The target is a glutathione-specific gamma-glutamylcyclotransferase from Pseudomonadota, an enzyme that breaks down glutathione. Its site combines a helical surface near the C-terminus with an adjoining patch of strands and loops.

Target sequence: MWVFGYGSLMWDNWQRTHGGTDGVLAELKGYQRSFNKASRVNWGTDATPGPTLNLIEKTDGVCVGCAFEFDDSKQVEVFAYLERREGKNFPLRKMRIKLSDGRNVEAHLPVYVGGNVITGKNLDELVAMAMAAVGRDGKASDYVINVAGKLNAVGVEDATVIAFAAAIRNAQQSGG

The starting design is a 64-residue minibinder: QSFFRLSEAQRRENLALLGEALKGSLAFVARRSRAAGLPKPVATPDQREQLAAILRAMRRLRAQ

Modelled complex:
């Protein structure tokens, strides 16, 4: 069975604890990365939530991430882990993905669909939100910069992430 | 790269998004340089790195 990661699952080696394979680059069609999940503990508070990474459905959208293979006997363990890690309202969707070696496989991916979805904000508004938010794990602005750096390190160029990180860096350099 | 190709519509959207990011970053460099009294725009090392990342992504999309 396969799991598709588009954020921290791509770079924190979580699969090794569950006997999963090394990540293989993969294409997910019909989705795009979006910083549309409001974090109210790790990267913000209830009063000043931080925008964190999610996927949105997008006609002709593409998300390049990593796919991890697990033995089918590990499915219950892996799904239980992902539920604990991602929390409520991250249902695992089953989607076909294209691996970098050309194979098409079905994979499971977490997509946030709960009440913390951010809607109706443009880039400038999301930047302001990120600049104001500090949570248990740090500043939301630093979270976005780290996501951009990690994707670059694994060879993934995502226009949404690059553009948002650039706007965040400009805001930081303006004193904020 | 050659394994993952965008549709023409998605390629255009991504180029437009990166183009706006490029314009914003260049405008910011120009404003900071004028405020510092410089005779022409000068990017800091961090600003150069940011501009390079945007330009590299745009070049790869155009080469698709």
């Amino acid at each position: 069975m396969w799991v598709f990661g588009y954020g921290s699952l791509m770079w924190d080696n979580w699969q090794r604890t569950h006997g999963g394979t090394d990540g293989v680059l993969a294409e997910l069609k019909g989705y795009q990365r979006s910083f549309n999940k409001a974090s109210r503990v790790n990267w913000g508070t209830d009063a000043t939530p931080g925008p964190t990474l999610n996927l949105i459905e997008k006609t002709d959208g593409v998300c390049v991430g990593c796919a991890f293979e697990f033995d089918d006997s590990k499915q219950v363990e892996v799904f239980a882990y992902l539920e604990r890690r991602e929390g409520k309202n991250f249902p695992l969707r089953k989607m076909r993905i294209k691996l970098s070696d050309g194979r098409n496989v079905e994979a499971h991916l977490p997509v946030y669909v709960g009440g913390n979805v951010i809607t109706g904000k443009n880039l400038d508004e999301l930047v302001a939100m990120a600049m104001a938010a500090v949570g248990r794990d740090g500043k939301a602005s630093d979270y976005v910069i780290n996501v951009a750096g990690k994707l670059n390190a694994v060879g993934v160029e995502d226009a949404t992430v690059i553009a948002f990180a650039a706007a965040i860096r400009n805001a930081q350099q303006s004193g904020g | 790269q050659s394994f993952f190709r965008l549709s023409e519509a998605q390629r255009r959207e991504n180029l437009a998004l990166l183009g706006e990011a490029l314009k914003g970053s260049l405008a910011f460099v120009a404003r900071r340089s004028r405020a510092a009294g410089l005779p022409k725009p000068v990017a800091t090392p961090d600003q150069r790195e940011q501009l390079a990342a945007i330009l590299r992504a745009m070049r790869r999309l155009r080469a698709q």

The binder's N-terminal loop lies on the target's strands, while its two helices meet the target helix that runs from Ala159 to Ser174. Every structure and effect described here is computed, not measured. Each step makes a mutation in the incumbent, the best binder so far, and is judged against it.

Gln50Thr likely makes the binder tighter than the starting design. In the binder's second helix, Gln50 rests against the target's Ala166 and Arg169 and hydrogen-bonds to its Asn170. Threonine keeps only the Ala166 contact, and binder Leu17 loses touch with target Thr160. A compact side chain may sit more easily against this helix, though the contacts alone do not explain the gain. The mutation is carried forward.

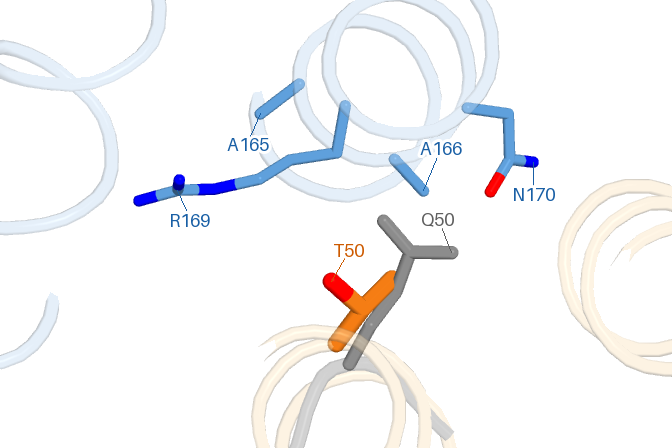
Gln50Thr, with the old side chain in gray, the new one in orange, and target residues Ala165, Ala166, Arg169 and Asn170 in blue. The close-ups each come from a single predicted structure, whose polar contacts are dashed; a bond that most other predictions lack is treated as absent in the text.

For Ala53Met, the prediction is that binding goes up. Ala53, a turn further along the second helix, only grazes target Ile162, whereas methionine spreads over the target's Ile162, Ala165 and Ala166. Target Arg169 also gains a salt bridge with binder Glu49 and packing from Thr50. The flexible, nonpolar chain plausibly covers a hydrophobic patch that alanine leaves open. Met53 joins the incumbent.

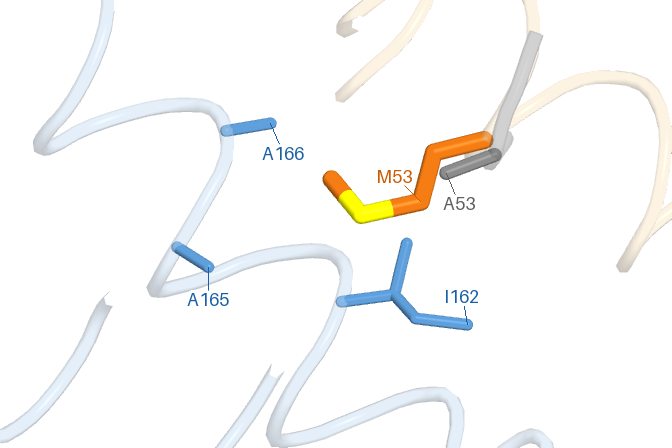
Ala53Met beside target Ile162, Ala165 and Ala166.

Ile54His in the binder is predicted to weaken binding greatly. Ile54, in the second helix, sits against target Ala166; with histidine there, the binder cannot be placed reliably on the target. A polar, flat ring is probably a poor substitute for an aliphatic side chain on this nonpolar surface. Ile54 stays.

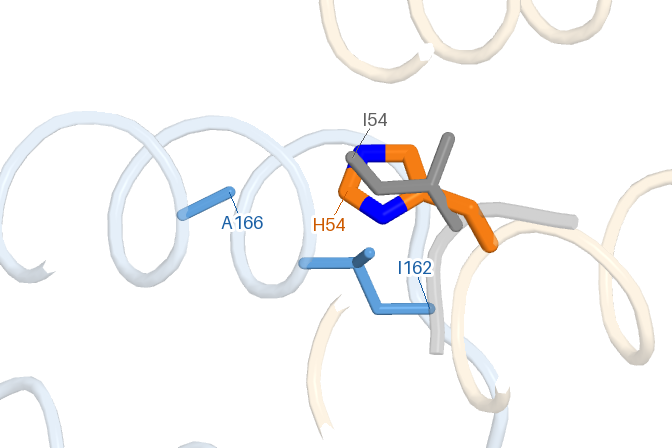
Ile54His with target Ile162 and Ala166.

Arg56His probably makes no difference to binding. From the second helix, arginine hydrogen-bonds to target Asn152 and forms a salt bridge with target Glu157, while histidine offers just a hydrogen bond to Glu157. The charge pair seems to add little, as often happens where water competes for both partners. The incumbent is unchanged.

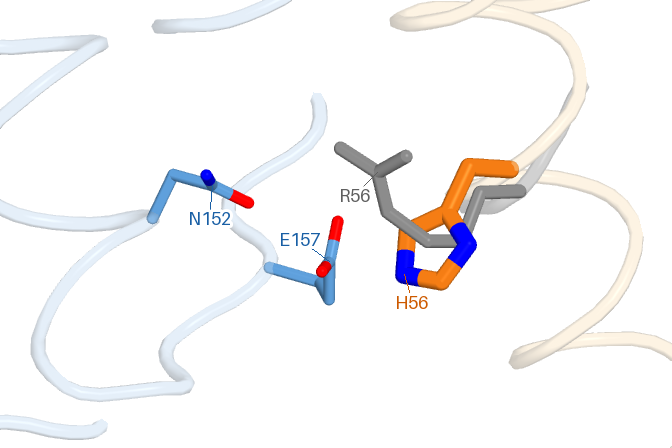
Arg56His near target Asn152 and Glu157.

Carrying Met53Val, the design is expected to bind about as well as the incumbent. Valine holds on to target Ile162 but falls short of Ala165 and Ala166, and the binder's Glu49 and Thr50 let go of target Arg169. This suggests that nonpolar packing by a moderately sized side chain is enough, with methionine's extra reach counting for little. Met53 is retained.

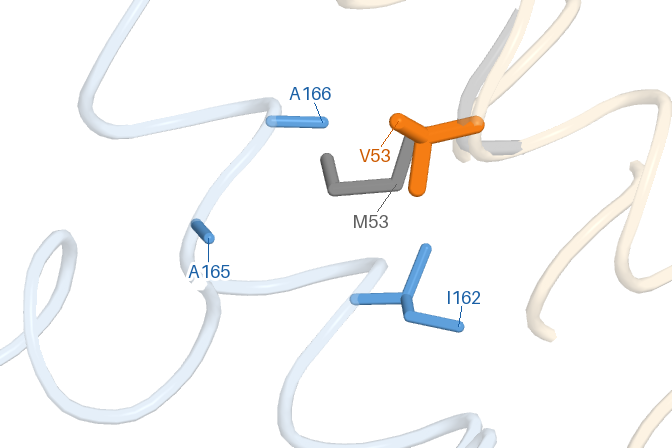
Met53Val with target Ile162, Ala165 and Ala166.

Arg60Trp likely leaves the binder neither tighter nor looser. Late in the second helix, Arg60 lies against target Glu157, which tryptophan hardly reaches. Elsewhere, binder Asp46 gains a salt bridge to target Arg169 and binder Ser7 meets target Asp60, while the binder's Phe4, Thr50 and Met53 each shed some packing. These shifts may cancel, or may all be minor. The mutation is set aside.

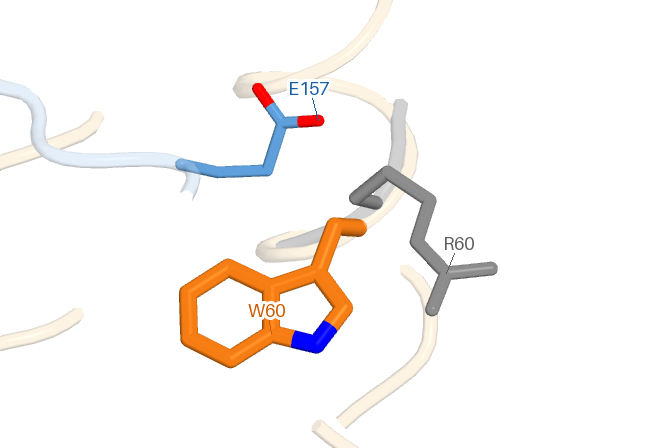
Arg60Trp beside target Glu157.

The call for Ala21Trp is that predicted binding falls steeply. Ala21, in the binder's first helix, packs directly on target Ala163, and the variant yields no trustworthy bound arrangement. Facing alanines let helices approach closely, so the likely cause is that an indole ring has no room between them. The incumbent keeps Ala21.

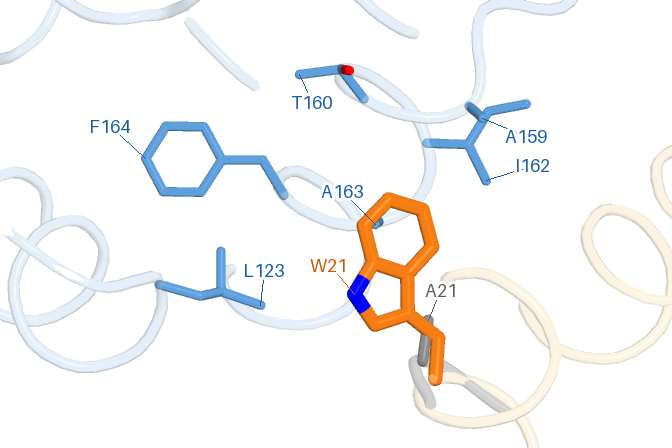
Ala21Trp, laid onto the earlier design's pose, among target residues including Leu123, Ala159, Ile162 and Ala163.

Phe28Gln in the binder strengthens modelled binding. Phe28, further along the first helix, lies on the target's Asn170, Gln173 and Ser174, all polar. Glutamine still packs on the first two and hydrogen-bonds to Ser174, so an amide appears to suit this surface better than a phenyl ring.

Other shifts may contribute. Binder Arg32 gains a hydrogen bond to target Gln173, and binder Asp46 a salt bridge to target Arg169, while the binder's Ser25, Thr50 and Met53 lose contact with the target's Asn170, Arg169 and Ala166, respectively. Gln28 is carried forward.

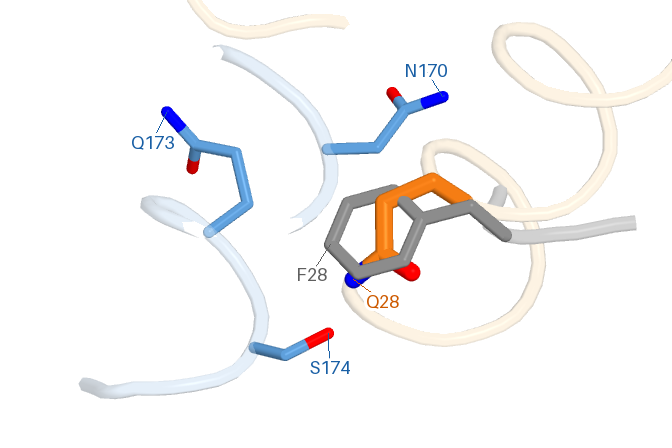
Phe28Gln against target Asn170, Gln173 and Ser174.

Glu13Pro probably has no real effect on binding. Glu13, early in the first helix, forms a salt bridge with target Lys58, whereas proline has no lasting partner. The binder's Ala9 and Gln10 settle against target Asp60, which may compensate, and proline is generally less disruptive near the start of a helix than in its middle. Glu13 remains.

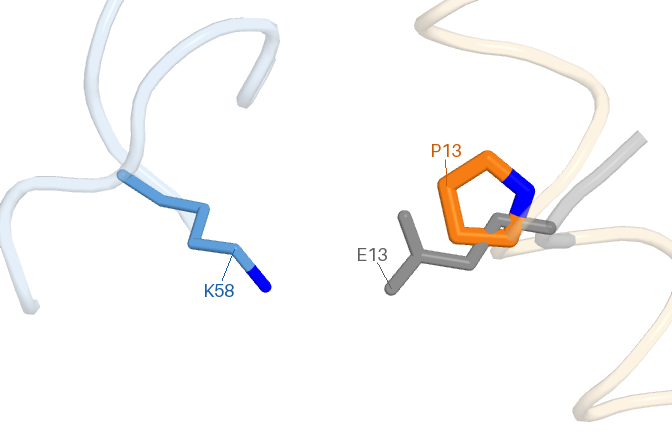
Glu13Pro near target Lys58.

With Phe4Ser, the design is probably no different a binder from the incumbent. In the N-terminal loop, Phe4 covers the target's Leu25 to Glu27, Val64, and Lys98 to Ser100. Serine instead hydrogen-bonds to target Glu27 and Lys29. Meanwhile binder Phe3 picks up target Ala26 and Glu27, and the backbone of binder Ser2 bonds to target Lys98. The loop seems adaptable enough to trade aromatic packing for polar contacts. Phe4 is kept.

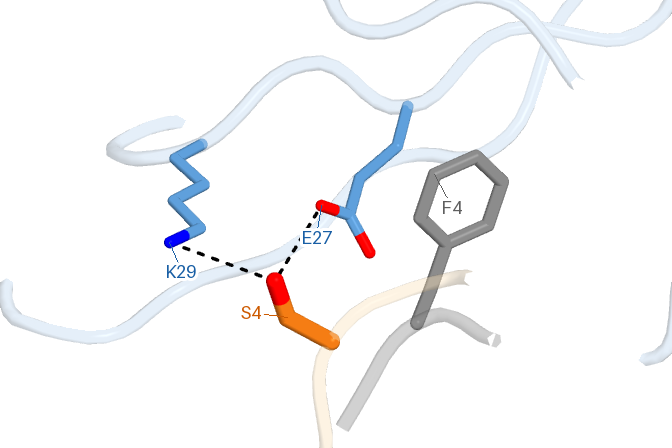
Phe4Ser with target Glu27 and Lys29, the old binder laid onto the new pose.

Arg32Gly likely makes binding neither tighter nor looser. Removing this first-helix side chain costs a hydrogen bond to target Gln173, and glycine makes no stable contact, although binder Gln28 adds packing on target Ser174. A bond made by a long, mobile side chain at the rim of the site may be worth little. The incumbent stands.

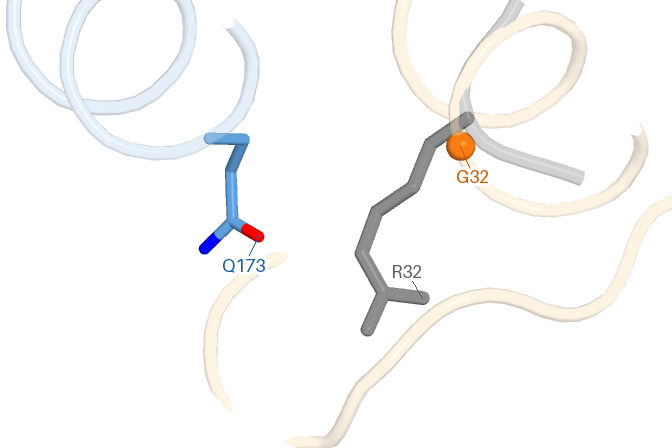
Arg32Gly near target Gln173.

For Leu18Ala, computed binding is sharply down. Leu18 reaches from the first helix to the target's Ala159 and Ile162, and alanine maintains neither contact. Binder Arg32 gains packing on target Gln173, and binder Arg60 a hydrogen bond to the backbone of target Gly155, but these apparently cannot replace hydrophobic packing in the middle of the site. Leu18 stays.

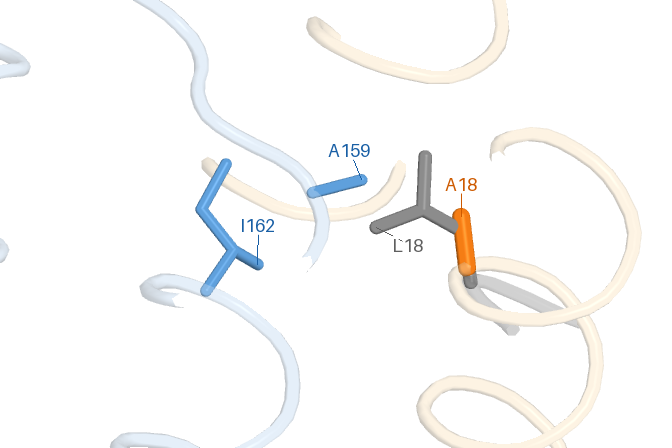
Leu18Ala with target Ala159 and Ile162.

Phe3Ile in the binder is predicted to leave binding as it is. Phe3, in the N-terminal loop, touches target Leu25 and Ser100; isoleucine keeps Ser100 and exchanges Leu25 for target Lys98. This patch seems to accept a branched aliphatic group as readily as a ring. The mutation is not adopted.

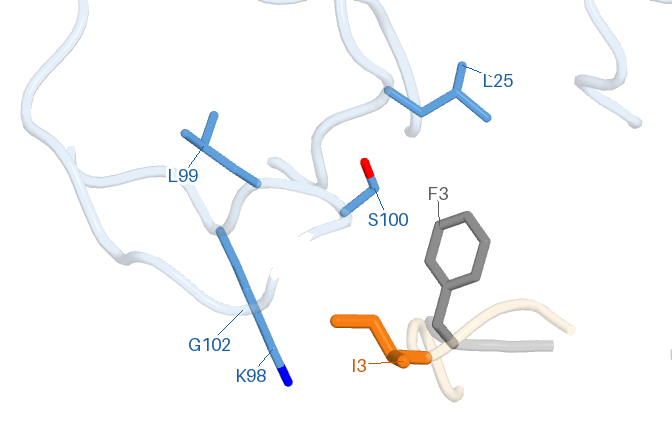
Phe3Ile among target Leu25, Lys98, Leu99 and Ser100.

Ala21Phe probably impairs binding severely. The close fit of binder Ala21 on target Ala163 gives way to a complex too uncertain for its contacts to be read. As with tryptophan, hydrophobic character does not appear to make up for excess bulk between the helices. Ala21 is retained.

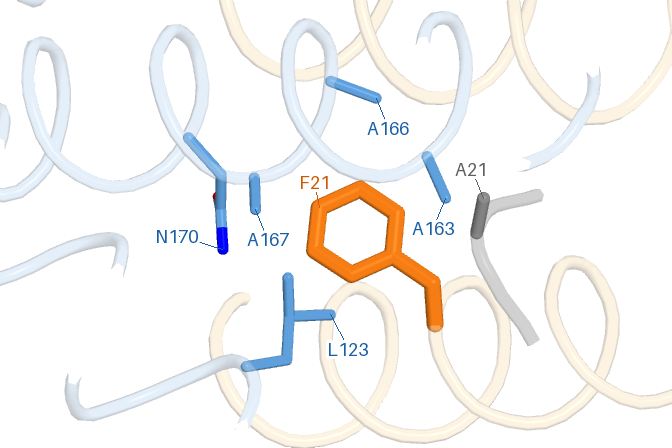
Ala21Phe with target Leu123, Ala163, Ala166, Ala167 and Asn170.

Carrying Ala21Glu, the design is probably a much weaker binder than the incumbent. Glutamate still lies on target Ala163, and the binder's Ser25 and Ile54 regain contact with target Asn170 and Ala166, respectively. However, binder Arg32 loses its hydrogen bond to target Gln173, and binder Asp46 its salt bridge to target Arg169. Burying a charge may add a penalty, but what glutamate shares with the two aromatics is greater size, making crowding the simplest inference. The incumbent is unchanged.

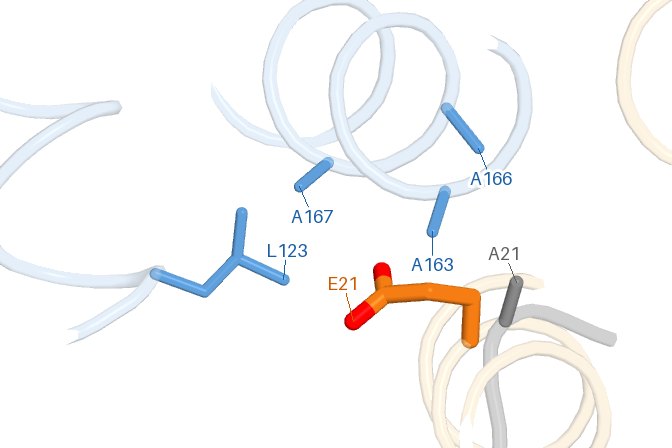
Ala21Glu with target Leu123, Ala163, Ala166 and Ala167.

Met53Tyr likely makes the binder far looser. In the present incumbent, Met53 has shifted to lie on the target's Ala148 and Asn152. Tyrosine instead meets target Asn152, Glu157 and Ile162. Binder Glu49 loses its salt bridge to target Arg169, binder Gln47 replaces Arg32 in bonding to target Gln173, and binder Phe3 gains target Glu27. Since methionine and valine both serve here, the rigid, polar-tipped ring may simply fit badly. Met53 stays.

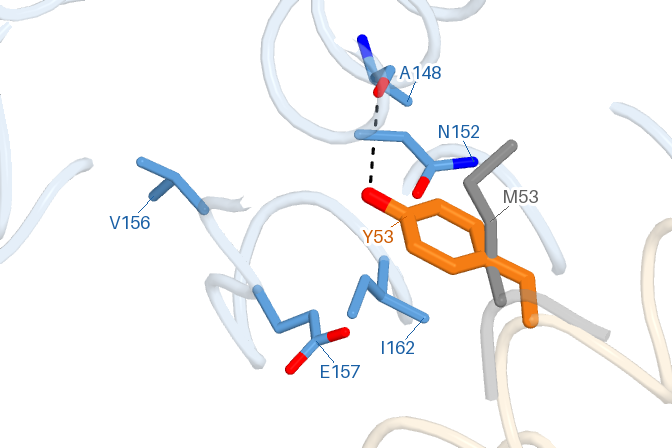
Met53Tyr among target Ala148, Asn152, Val156, Glu157 and Ile162.

The call for Asp46Tyr is that predicted binding is flat. Asp46, early in the second helix, forms a salt bridge with target Arg169. Tyrosine gives up the charge pair but makes a backbone hydrogen bond with that arginine, packs on it and on target Gln173, and hydrogen-bonds to target Gln172. The binder's Ser25, Thr50 and Met53 also recover earlier contacts. Why these additions bring no gain is not evident, and Asp46 is kept.

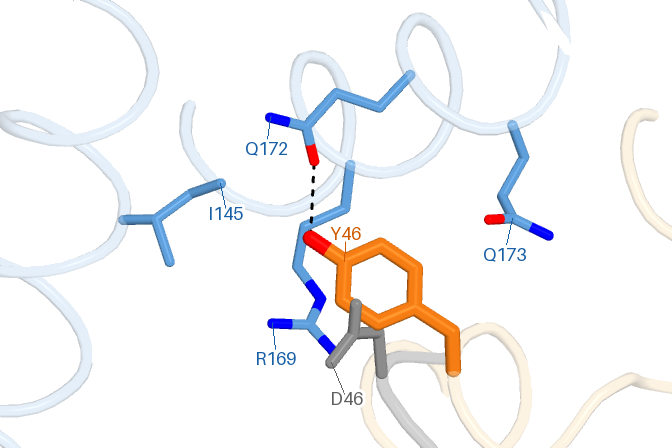
Asp46Tyr with target Ile145, Arg169, Gln172 and Gln173.

The best design overall is Phe28Gln + Gln50Thr + Ala53Met, which has a confidently modelled interface and is predicted to bind far better than the start.

Its sequence: QSFFRLSEAQRRENLALLGEALKGSLAQVARRSRAAGLPKPVATPDQRETLAMILRAMRRLRAQ

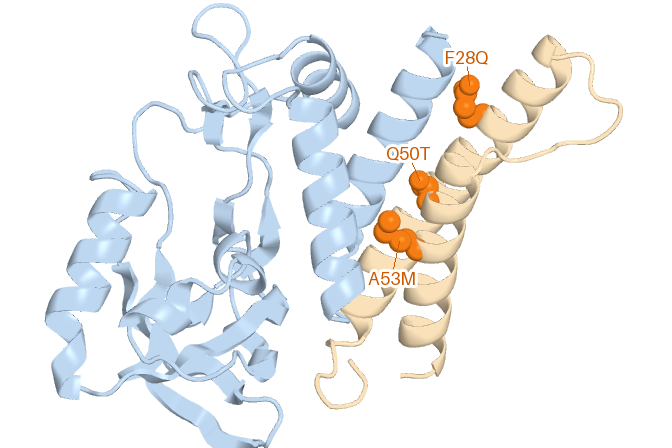
The final complex, with the target in pale blue, the binder in pale orange and the side chains of Phe28Gln + Gln50Thr + Ala53Met as orange spheres.

The predictions favor a binder with a close, nonpolar fit to the target's helical face around Ala159, Ile162, Ala163 and Ala166. On the binder, that means a leucine-sized hydrophobic side chain at position 18, a very small one such as alanine at 21, and an aliphatic one such as isoleucine at 54. Around this core they favor methionine or valine at 53, compact threonine at 50, and glutamine at 28, facing the polar end of the target helix.

The binder's loop positions 3 and 4 and its charged positions 13, 32, 46, 56 and 60 each tolerate the one replacement tried, without predicted benefit. The changes to avoid are added bulk at 21, truncation at 18, and polar rings at 53 or 54. Where the core is disturbed, new contacts at the rim are not predicted to make up the loss.